# Recognition of MICA_1917 by a nanobody

How can three flexible loops satisfy a surface that combines backbone hydrogen-bonding groups, small nonpolar side chains and carboxylates? Covering nonpolar groups is generally rewarding, but polar groups stripped of water need new partners. This was the problem posed to a nanobody by a site on the UPF0235 protein MICA_1917 of Micavibrio aeruginosavorus.

Target sequence: MARNNDLNGAVLHIRLSPGASSDGFRGWMTDEQGRDVLKISVTAIAENGKANEALIKLLSKTLKHPKTAIEIRSGHTDRNKVLYFDGLAADTLASRLPR

Starting nanobody: QVQLQESGGGLVMTGGSLRLSCAVSGRTLSIFALAWFRQAPGKEREFVSGMLLNGGSTYSADSVKDRFTISRDKTKNTVYLQMNSLKPEDTAVYYCAARVNVSSRINLNPKGYDYWGQGTQVTVSS

The predicted pose of the binder on its target:
Amino acid sequence: MARNNDLNGAVLHIRLSPGASSDGFRGWMTDEQGRDVLKISVTAIAENGKANEALIKLLSKTLKHPKTAIEIRSGHTDRNKVLYFDGLAADTLASRLPR
Amino acid sequence: QVQLQESGGGLVMTGGSLRLSCAVSGRTLSIFALAWFRQAPGKEREFVSGMLLNGGSTYSADSVKDRFTISRDKTKNTVYLQMNSLKPEDTAVYYCAARVNVSSRINLNPKGYDYWGQGTQVTVSS
């Protein structure tokens, strides 16, 4: 988990769908608090951290950002996750996401 | 941490103009969007105008969209609110706010913003 006093990077809220037919980005939704959440699917199942591993791999490739600089800040065992991207500017992250 | 400092408020006559400034400093890589909110006496804080830093997309509340313009100077990490044709109804404390959560849209809800300035008073007299 990233340390708060070292935080300088983008924050992204996602909803992960494991065990899907394909990896991919499934658009934005609004959660109960009015927060935008990006829907993401991975083929990996939700077992032994496999889905989280696949999520980080997909994001690292898509965003051209090192896996070691991508952290699941919350929701390790929850489909709703908060991700932190150390050293990645929020506007750069947004520009690299598929539409 | 992110710090926001507003300036440019004051007293102005109906029909006049002001330009508010919001200087942004600190760990600015995390900032996705900036917005102006305002709060008049006895009312809730309301959205005025906002900007996504990616691509510069903007959105303004219907009540001000033809009169207020949000803009940015990347070289100074400063966001502006140009307020023209001011009306007494525009009298309020104006706040700059920053949002770190990446999204597809400008958020109109104050709860969607993580950092706030102290506010600057704008008073429009008859």

All structures and outcomes were predictions of the interface and its quality, unsupported by experiment. Numbering is sequential along each chain, with no antibody scheme. Every mutation was made in the binder and judged against the parent sequence, the best design up to that step.

## 1. Position 101

With p.Asn101Asp, the modelled interface improved. The CDR3 asparagine had rested against target His13; aspartate kept that contact and added a hydrogen bond to it. A carboxylate is a good acceptor for an imidazole NH, which plausibly explained the gain in this setting. The variant became the parent sequence.

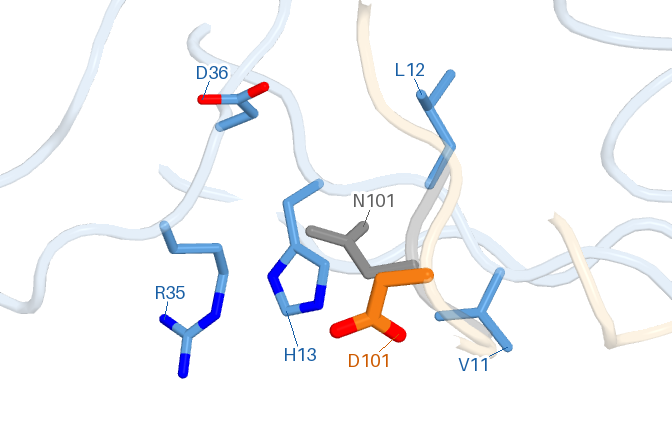
Mutation p.Asn101Asp near target His13, Arg35 and Asp36, with the old side chain gray, the new one orange and target residues blue. In every panel, a dashed line is a polar contact in that particular model; a bond that most other predictions lack is treated as absent in the text.

## 2. Positions 29, 31 and 108

Together, p.Leu29Arg, p.Ile31Val and p.Leu108Glu were computed to be unfavorable and were dropped. In CDR1, Leu29 had lain against target Asn8, Gly87 and Ala89, its backbone hydrogen-bonded to Asn8 and Ala90. Arginine retained only the Ala90 bond, and CDR2 lost backbone bonds to target Asp91. Binder residue 31 remained marginal and 108 had no stable contact, but no mutation could be singled out.

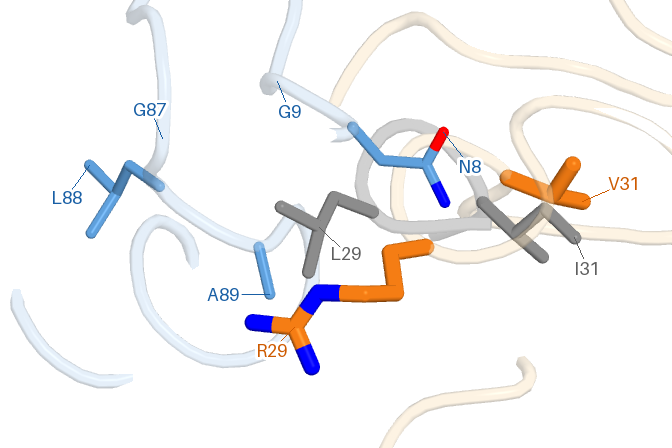
Mutations p.Leu29Arg and p.Ile31Val with target Asn8, Gly87 and Ala89.

## 3. Positions 29, 31 and 104

After p.Leu29Gly, p.Ile31Asp and p.Ser104Arg, the modelled interface deteriorated, so the parent sequence stood. The nanobody docked differently, with its Gly29 disengaged and its Asp31 beside target Asp91. Binder residue 104 left target Trp28 and Asp36 for Ala94, near target Arg99. Lost packing and these like-charge pairings may each have contributed.

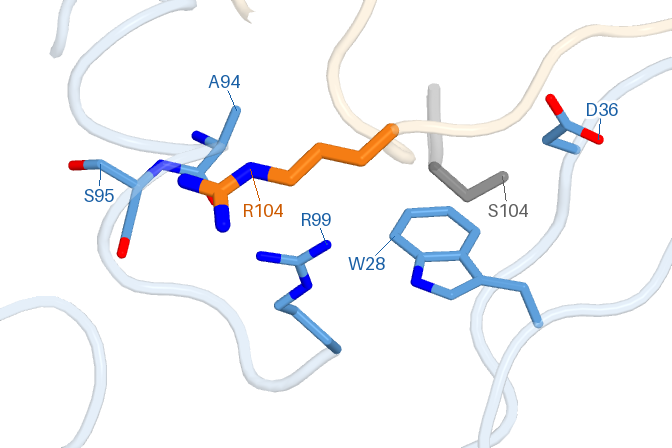
Mutation p.Ser104Arg with target Trp28, Asp36, Ala94 and Arg99.

## 4. Position 29

Alone, p.Leu29Arg was expected to reduce affinity greatly and was rejected. Again this residue kept only its backbone bond to target Ala90, while binder Phe32, Asn54 and Gly55 lost interactions with target Asp91. Here arginine apparently surrendered leucine's packing without finding a polar partner in return.

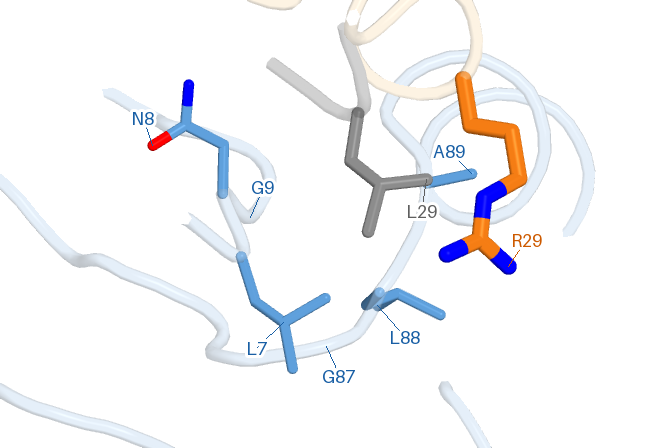
Mutation p.Leu29Arg with target residues Leu7 to Gly9 and Gly87 to Ala89.

## 5. Positions 30, 53 and 100

The set p.Ser30His, p.Leu53Tyr and p.Val100Ile was computed to be unfavorable and was not kept. Histidine gained hydrogen bonds to the backbone of target Leu7 and Gly9, but tyrosine lost the backbone bond that leucine had made to target Asp91. Binder residue 100 stayed peripheral. The CDR2 loss perhaps outweighed the CDR1 gain.

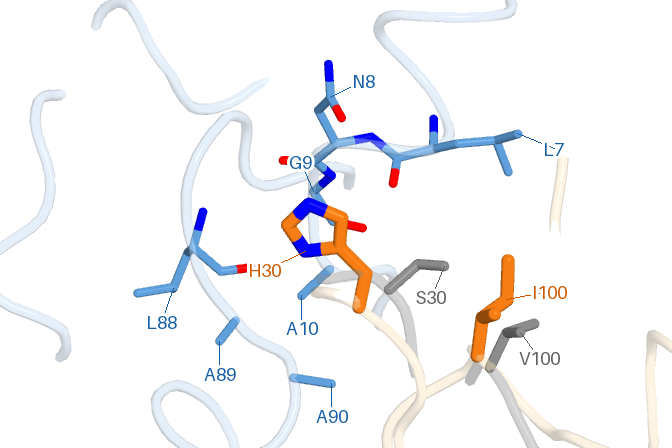
Mutations p.Ser30His and p.Val100Ile with target Leu7, Asn8, Gly9 and Ala90.

## 6. Positions 27, 54 and 55

Combining p.Arg27Tyr, p.Asn54Asp and p.Gly55Gln was expected to reduce affinity, leaving the parent sequence unchanged. Tyrosine lay along target Asn5, Asp6 and Leu7 but lacked arginine's bond to the target Asn4 backbone. In CDR2, hydrogen bonds to target Asp91 and Thr92 disappeared. Either loop could have been responsible.

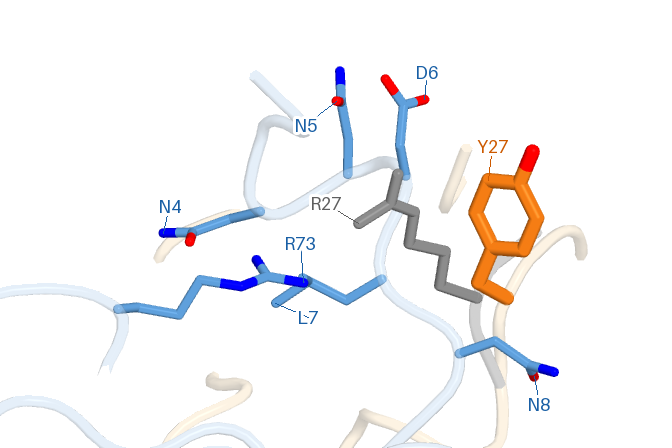
Mutation p.Arg27Tyr with target residues Asn4 to Asn8.

## 7. Positions 30, 31 and 52

With p.Ser30Met, p.Ile31His and p.Leu52Tyr, the modelled interface deteriorated severely, and the variant was discarded. Binder Ser30 and Ile31 had only grazed the target, while Leu52 had touched target Asp91. The larger replacements may have crowded the site, but the complex could not be placed reliably, so contacts offered no explanation.

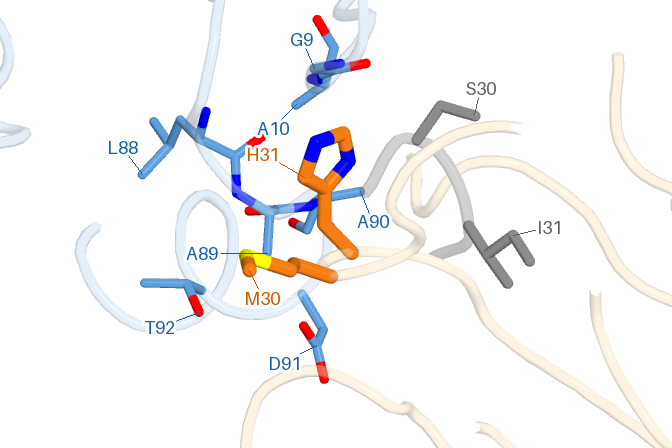
Mutations p.Ser30Met and p.Ile31His, superimposed on the parent sequence's pose, with target Gly9, Ala90 and Asp91.

## 8. Position 54

By itself, p.Asn54Asp was computed to be unfavorable and was set aside. Aspartate still touched target Asp91, but the hydrogen bonds to Asp91 and neighboring Thr92 were gone, as was the bond from binder Gly55. The likely cause was replacing a neutral amide, able to donate hydrogen bonds, with a carboxylate facing another carboxylate.

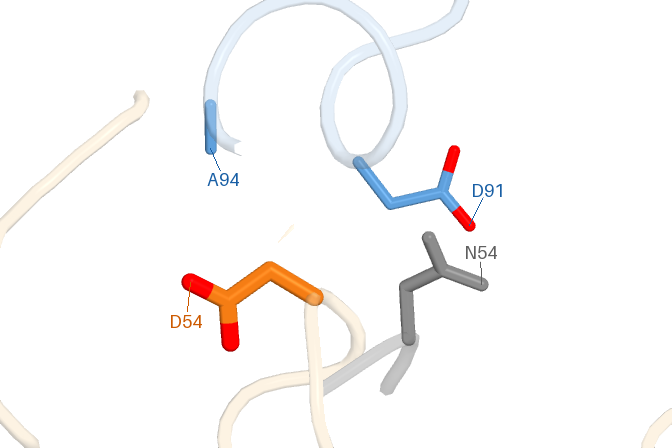
Mutation p.Asn54Asp with target Asp91 and Ala94, the old binder superimposed on the new pose.

## 9. Positions 101, 104 and 109

The combination p.Asp101Asn, p.Ser104Pro and p.Asn109Asp was expected to enhance affinity and became the parent sequence. Reversing step 1 removed the hydrogen bond to target His13, and CDR2 lost backbone bonds to target Asp91. However, proline settled against target Trp28 and Asp36, and binder Arg105 bonded to the target Gly34 backbone. Binder Asp109 made no lasting contact. Proline may have stiffened CDR3 usefully, though this step did not isolate it.

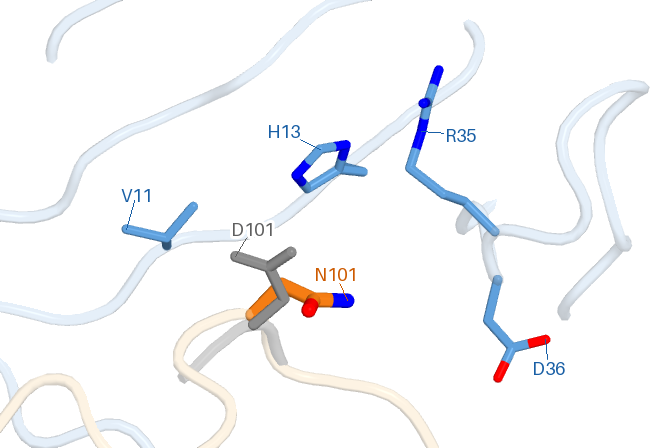
Mutation p.Asp101Asn with target Val11, His13, Arg35 and Asp36.

## 10. Positions 29, 53 and 102

Jointly, p.Leu29Phe, p.Leu53Ser and p.Val102Leu were computed to be strongly unfavorable and were abandoned. Binder Val102 had paired its backbone with target Val11 and nestled among target Leu12, Ala90, Leu93 and Ala94. Extra bulk there or at binder position 29 may have fitted poorly, but no dependable docking emerged to show it.

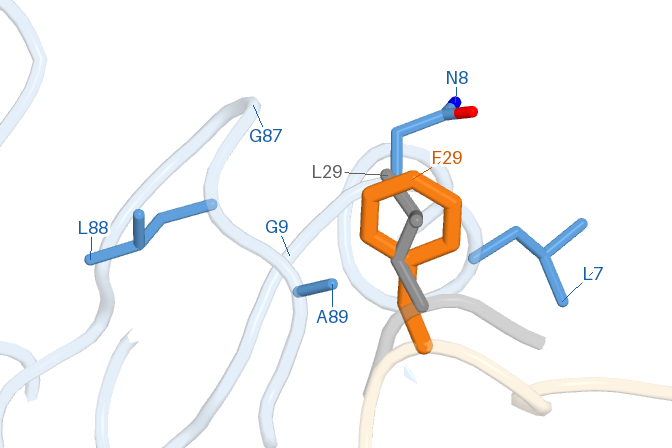
Mutation p.Leu29Phe with target Asn8, Gly87 and Ala89.

## 11. Positions 29, 53 and 102 revisited

Introducing p.Leu29Ser, p.Leu53Trp and p.Val102Pro was expected to reduce affinity sharply, and the parent sequence was retained. The nanobody shifted: serine and tryptophan found no stable partners, and proline merely brushed target Ala90. Proline has no backbone NH, which could explain the lost pairing with the target strand at Val11.

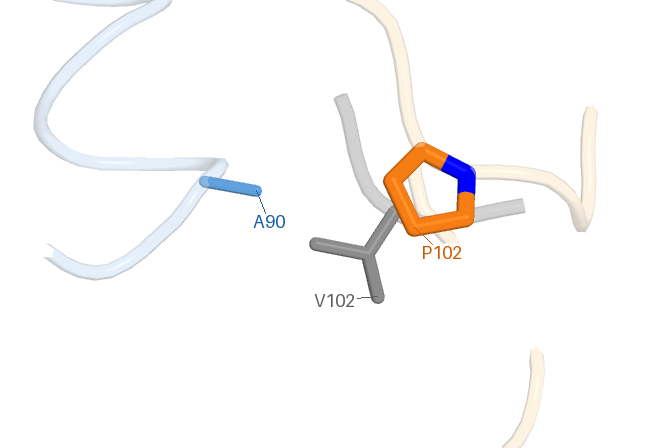
Mutation p.Val102Pro with target Ala90, the old binder superimposed on the new pose.

## 12. Positions 29 and 104

Under p.Leu29Arg and p.Pro104Asn, the modelled interface deteriorated, and neither was carried forward. Arginine touched target Asn8 and kept the Ala90 bond but left Gly87 and Ala89. Asparagine held target Trp28 but not Asp36. A new salt bridge from binder Arg99 to target Asp36 apparently did not offset the losses.

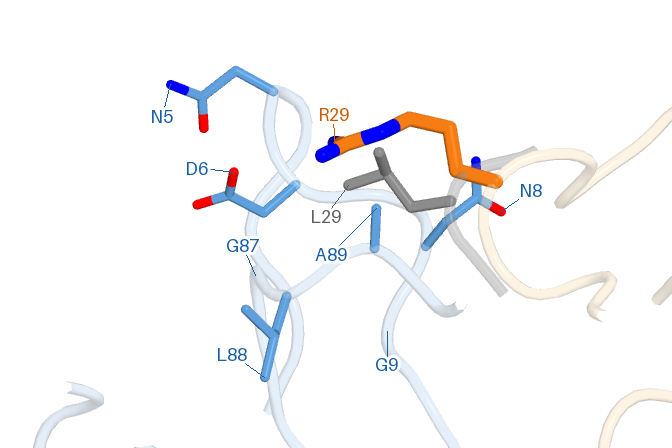
Mutation p.Leu29Arg with target Asp6, Asn8, Gly87 and Ala89.

## 13. Positions 31, 54 and 104

The mutations p.Ile31Leu, p.Asn54Val and p.Pro104Gln were computed to be highly unfavorable and were discarded. Leucine stayed marginal, valine lost target Ala94, and glutamine lost target Asp36. Hydrogen bonds to target Asn8 and Gly34 also vanished, suggesting a loosening across all three loops.

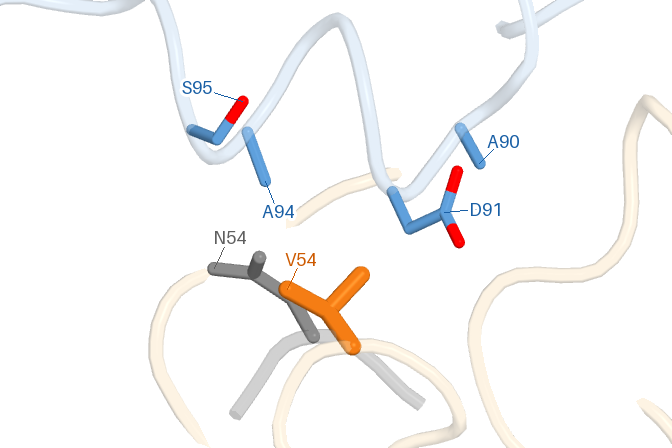
Mutation p.Asn54Val with target Ala90, Asp91, Ala94 and Ser95.

## 14. Position 29

Mutation p.Leu29Met was computed to be roughly neutral, so leucine stayed. Methionine reproduced the backbone bonds and packing, and also reached target Leu88. A flexible nonpolar chain of similar size seemed an adequate substitute, with no evident benefit from the added contact.

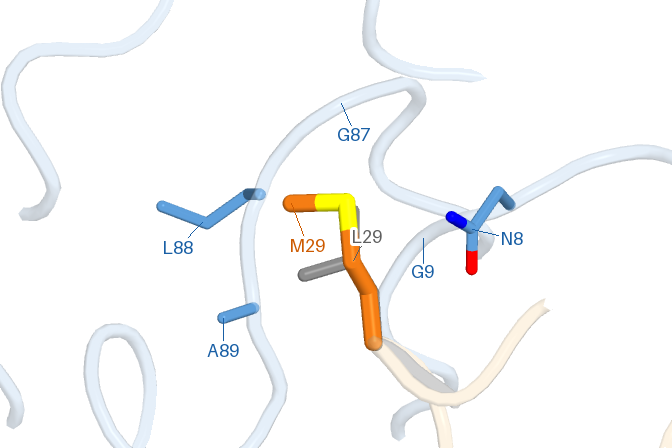
Mutation p.Leu29Met with target Asn8, Gly87, Leu88 and Ala89.

## 15. Positions 29 and 103

With p.Leu29Arg and p.Ser103Asn, the modelled interface improved, giving a new parent sequence. Arginine kept the target Ala90 bond and, unlike in earlier steps, hydrogen-bonded to the target Gly87 backbone. Asparagine lay against target Trp28 and Asp36. Binder Asn101 gained bonds to the backbone of target His13 and Asp36, and binder Asn54 bonded to target Asp91. Since arginine alone had fared badly on an earlier parent sequence, its effect probably depended on context; p.Ser103Asn was never tested separately.

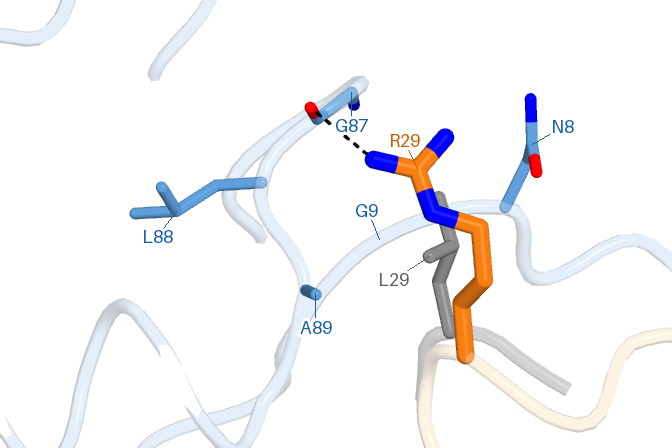
Mutation p.Leu29Arg with target Asn8, Gly9 and Gly87 to Ala89.

## 16. Positions 31 and 101

The pair p.Ile31Val and p.Asn101Asp was expected to reduce affinity markedly and was rejected. Valine lost a faint contact with target Ala90. Aspartate formed a salt bridge with target Arg35 but forfeited the bonds to the backbone of target His13 and Asp36. Unlike in step 1, the amide being replaced was now probably donating to backbone carbonyls, which a carboxylate cannot do. A contribution from valine could not be excluded.

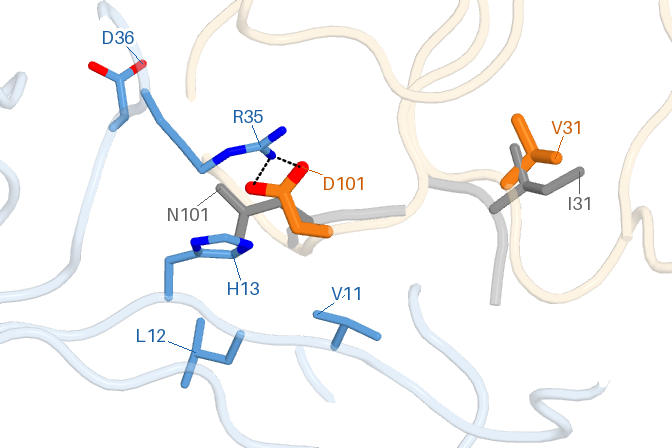
Mutations p.Asn101Asp and p.Ile31Val with target Val11, His13, Arg35 and Asp36.

## 17. Position 104

After p.Pro104Asn alone, the modelled interface deteriorated substantially, and proline was kept. Both residues touched target Trp28, so local contacts did not explain the difference. Elsewhere, despite some gains, binder Phe32 lost target Ala90, binder Val100 lost target Val11, and binder Asn54 lost its bond to target Asp91. Proline may therefore have acted through loop shape.

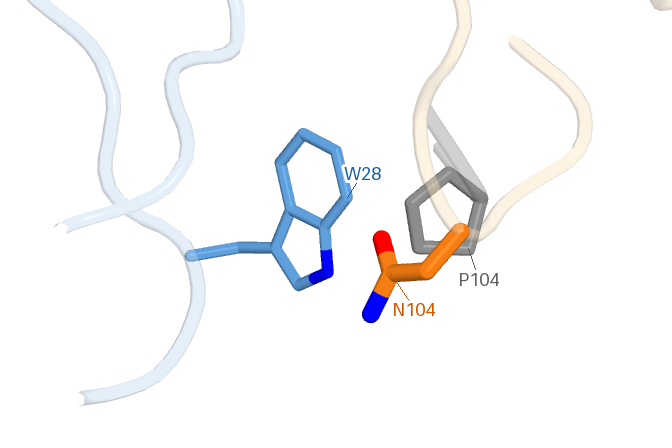
Mutation p.Pro104Asn with target Trp28.

## The resulting design

The best design was that of step 15, carrying p.Leu29Arg, p.Ser103Asn, p.Ser104Pro and p.Asn109Asp. Its modelled interface was greatly improved over the start and was predicted with confidence.

Final nanobody: QVQLQESGGGLVMTGGSLRLSCAVSGRTRSIFALAWFRQAPGKEREFVSGMLLNGGSTYSADSVKDRFTISRDKTKNTVYLQMNSLKPEDTAVYYCAARVNVNPRINLDPKGYDYWGQGTQVTVSS

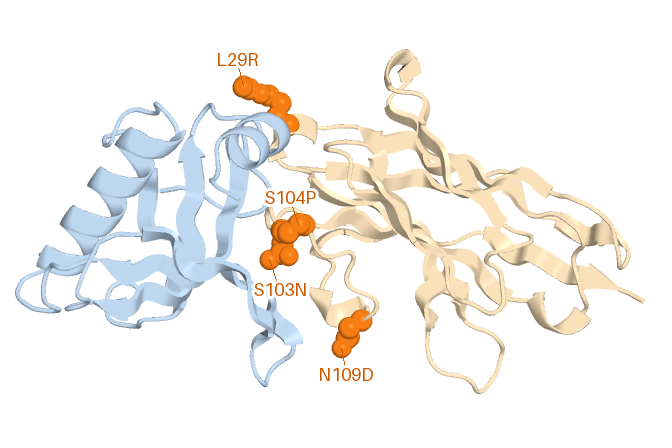
The final complex, with the target pale blue, the binder pale orange and side chains differing from the start as orange spheres.

## What the predictions favored

In CDR3, the predictions favored a compact nonpolar residue, Val102, paired by its backbone with target Val11 and seated against target Ala90, Leu93 and Ala94. Beside it, the amide of binder Asn101 suited the final loop by bonding to target backbone, although aspartate had been preferred in the starting loop. Binder Asn103 and the rigid Pro104 covered target Trp28, while binder Arg105 and Asn107 met target Asp36 with a salt bridge and a hydrogen bond.

In CDR1, every retained design had a backbone bond from position 29 to target Ala90. Leucine and methionine served about equally; arginine was favored only alongside binder Asn103, where it reached the target Gly87 backbone. The ring of binder Phe32 covered target Ala90 and Ala94, and in CDR2 the neutral, polar Asn54 suited target Asp91.

The clearest things to avoid were a carboxylate at binder position 54 and the replacement of Pro104. Variants that changed binder positions 29, 53 and 102 together, or enlarged 30, 31 and 52 together, were also strongly disfavored, though no single cause was isolated. New salt bridges did not rescue modelled interfaces that had lost hydrogen bonds involving the backbone.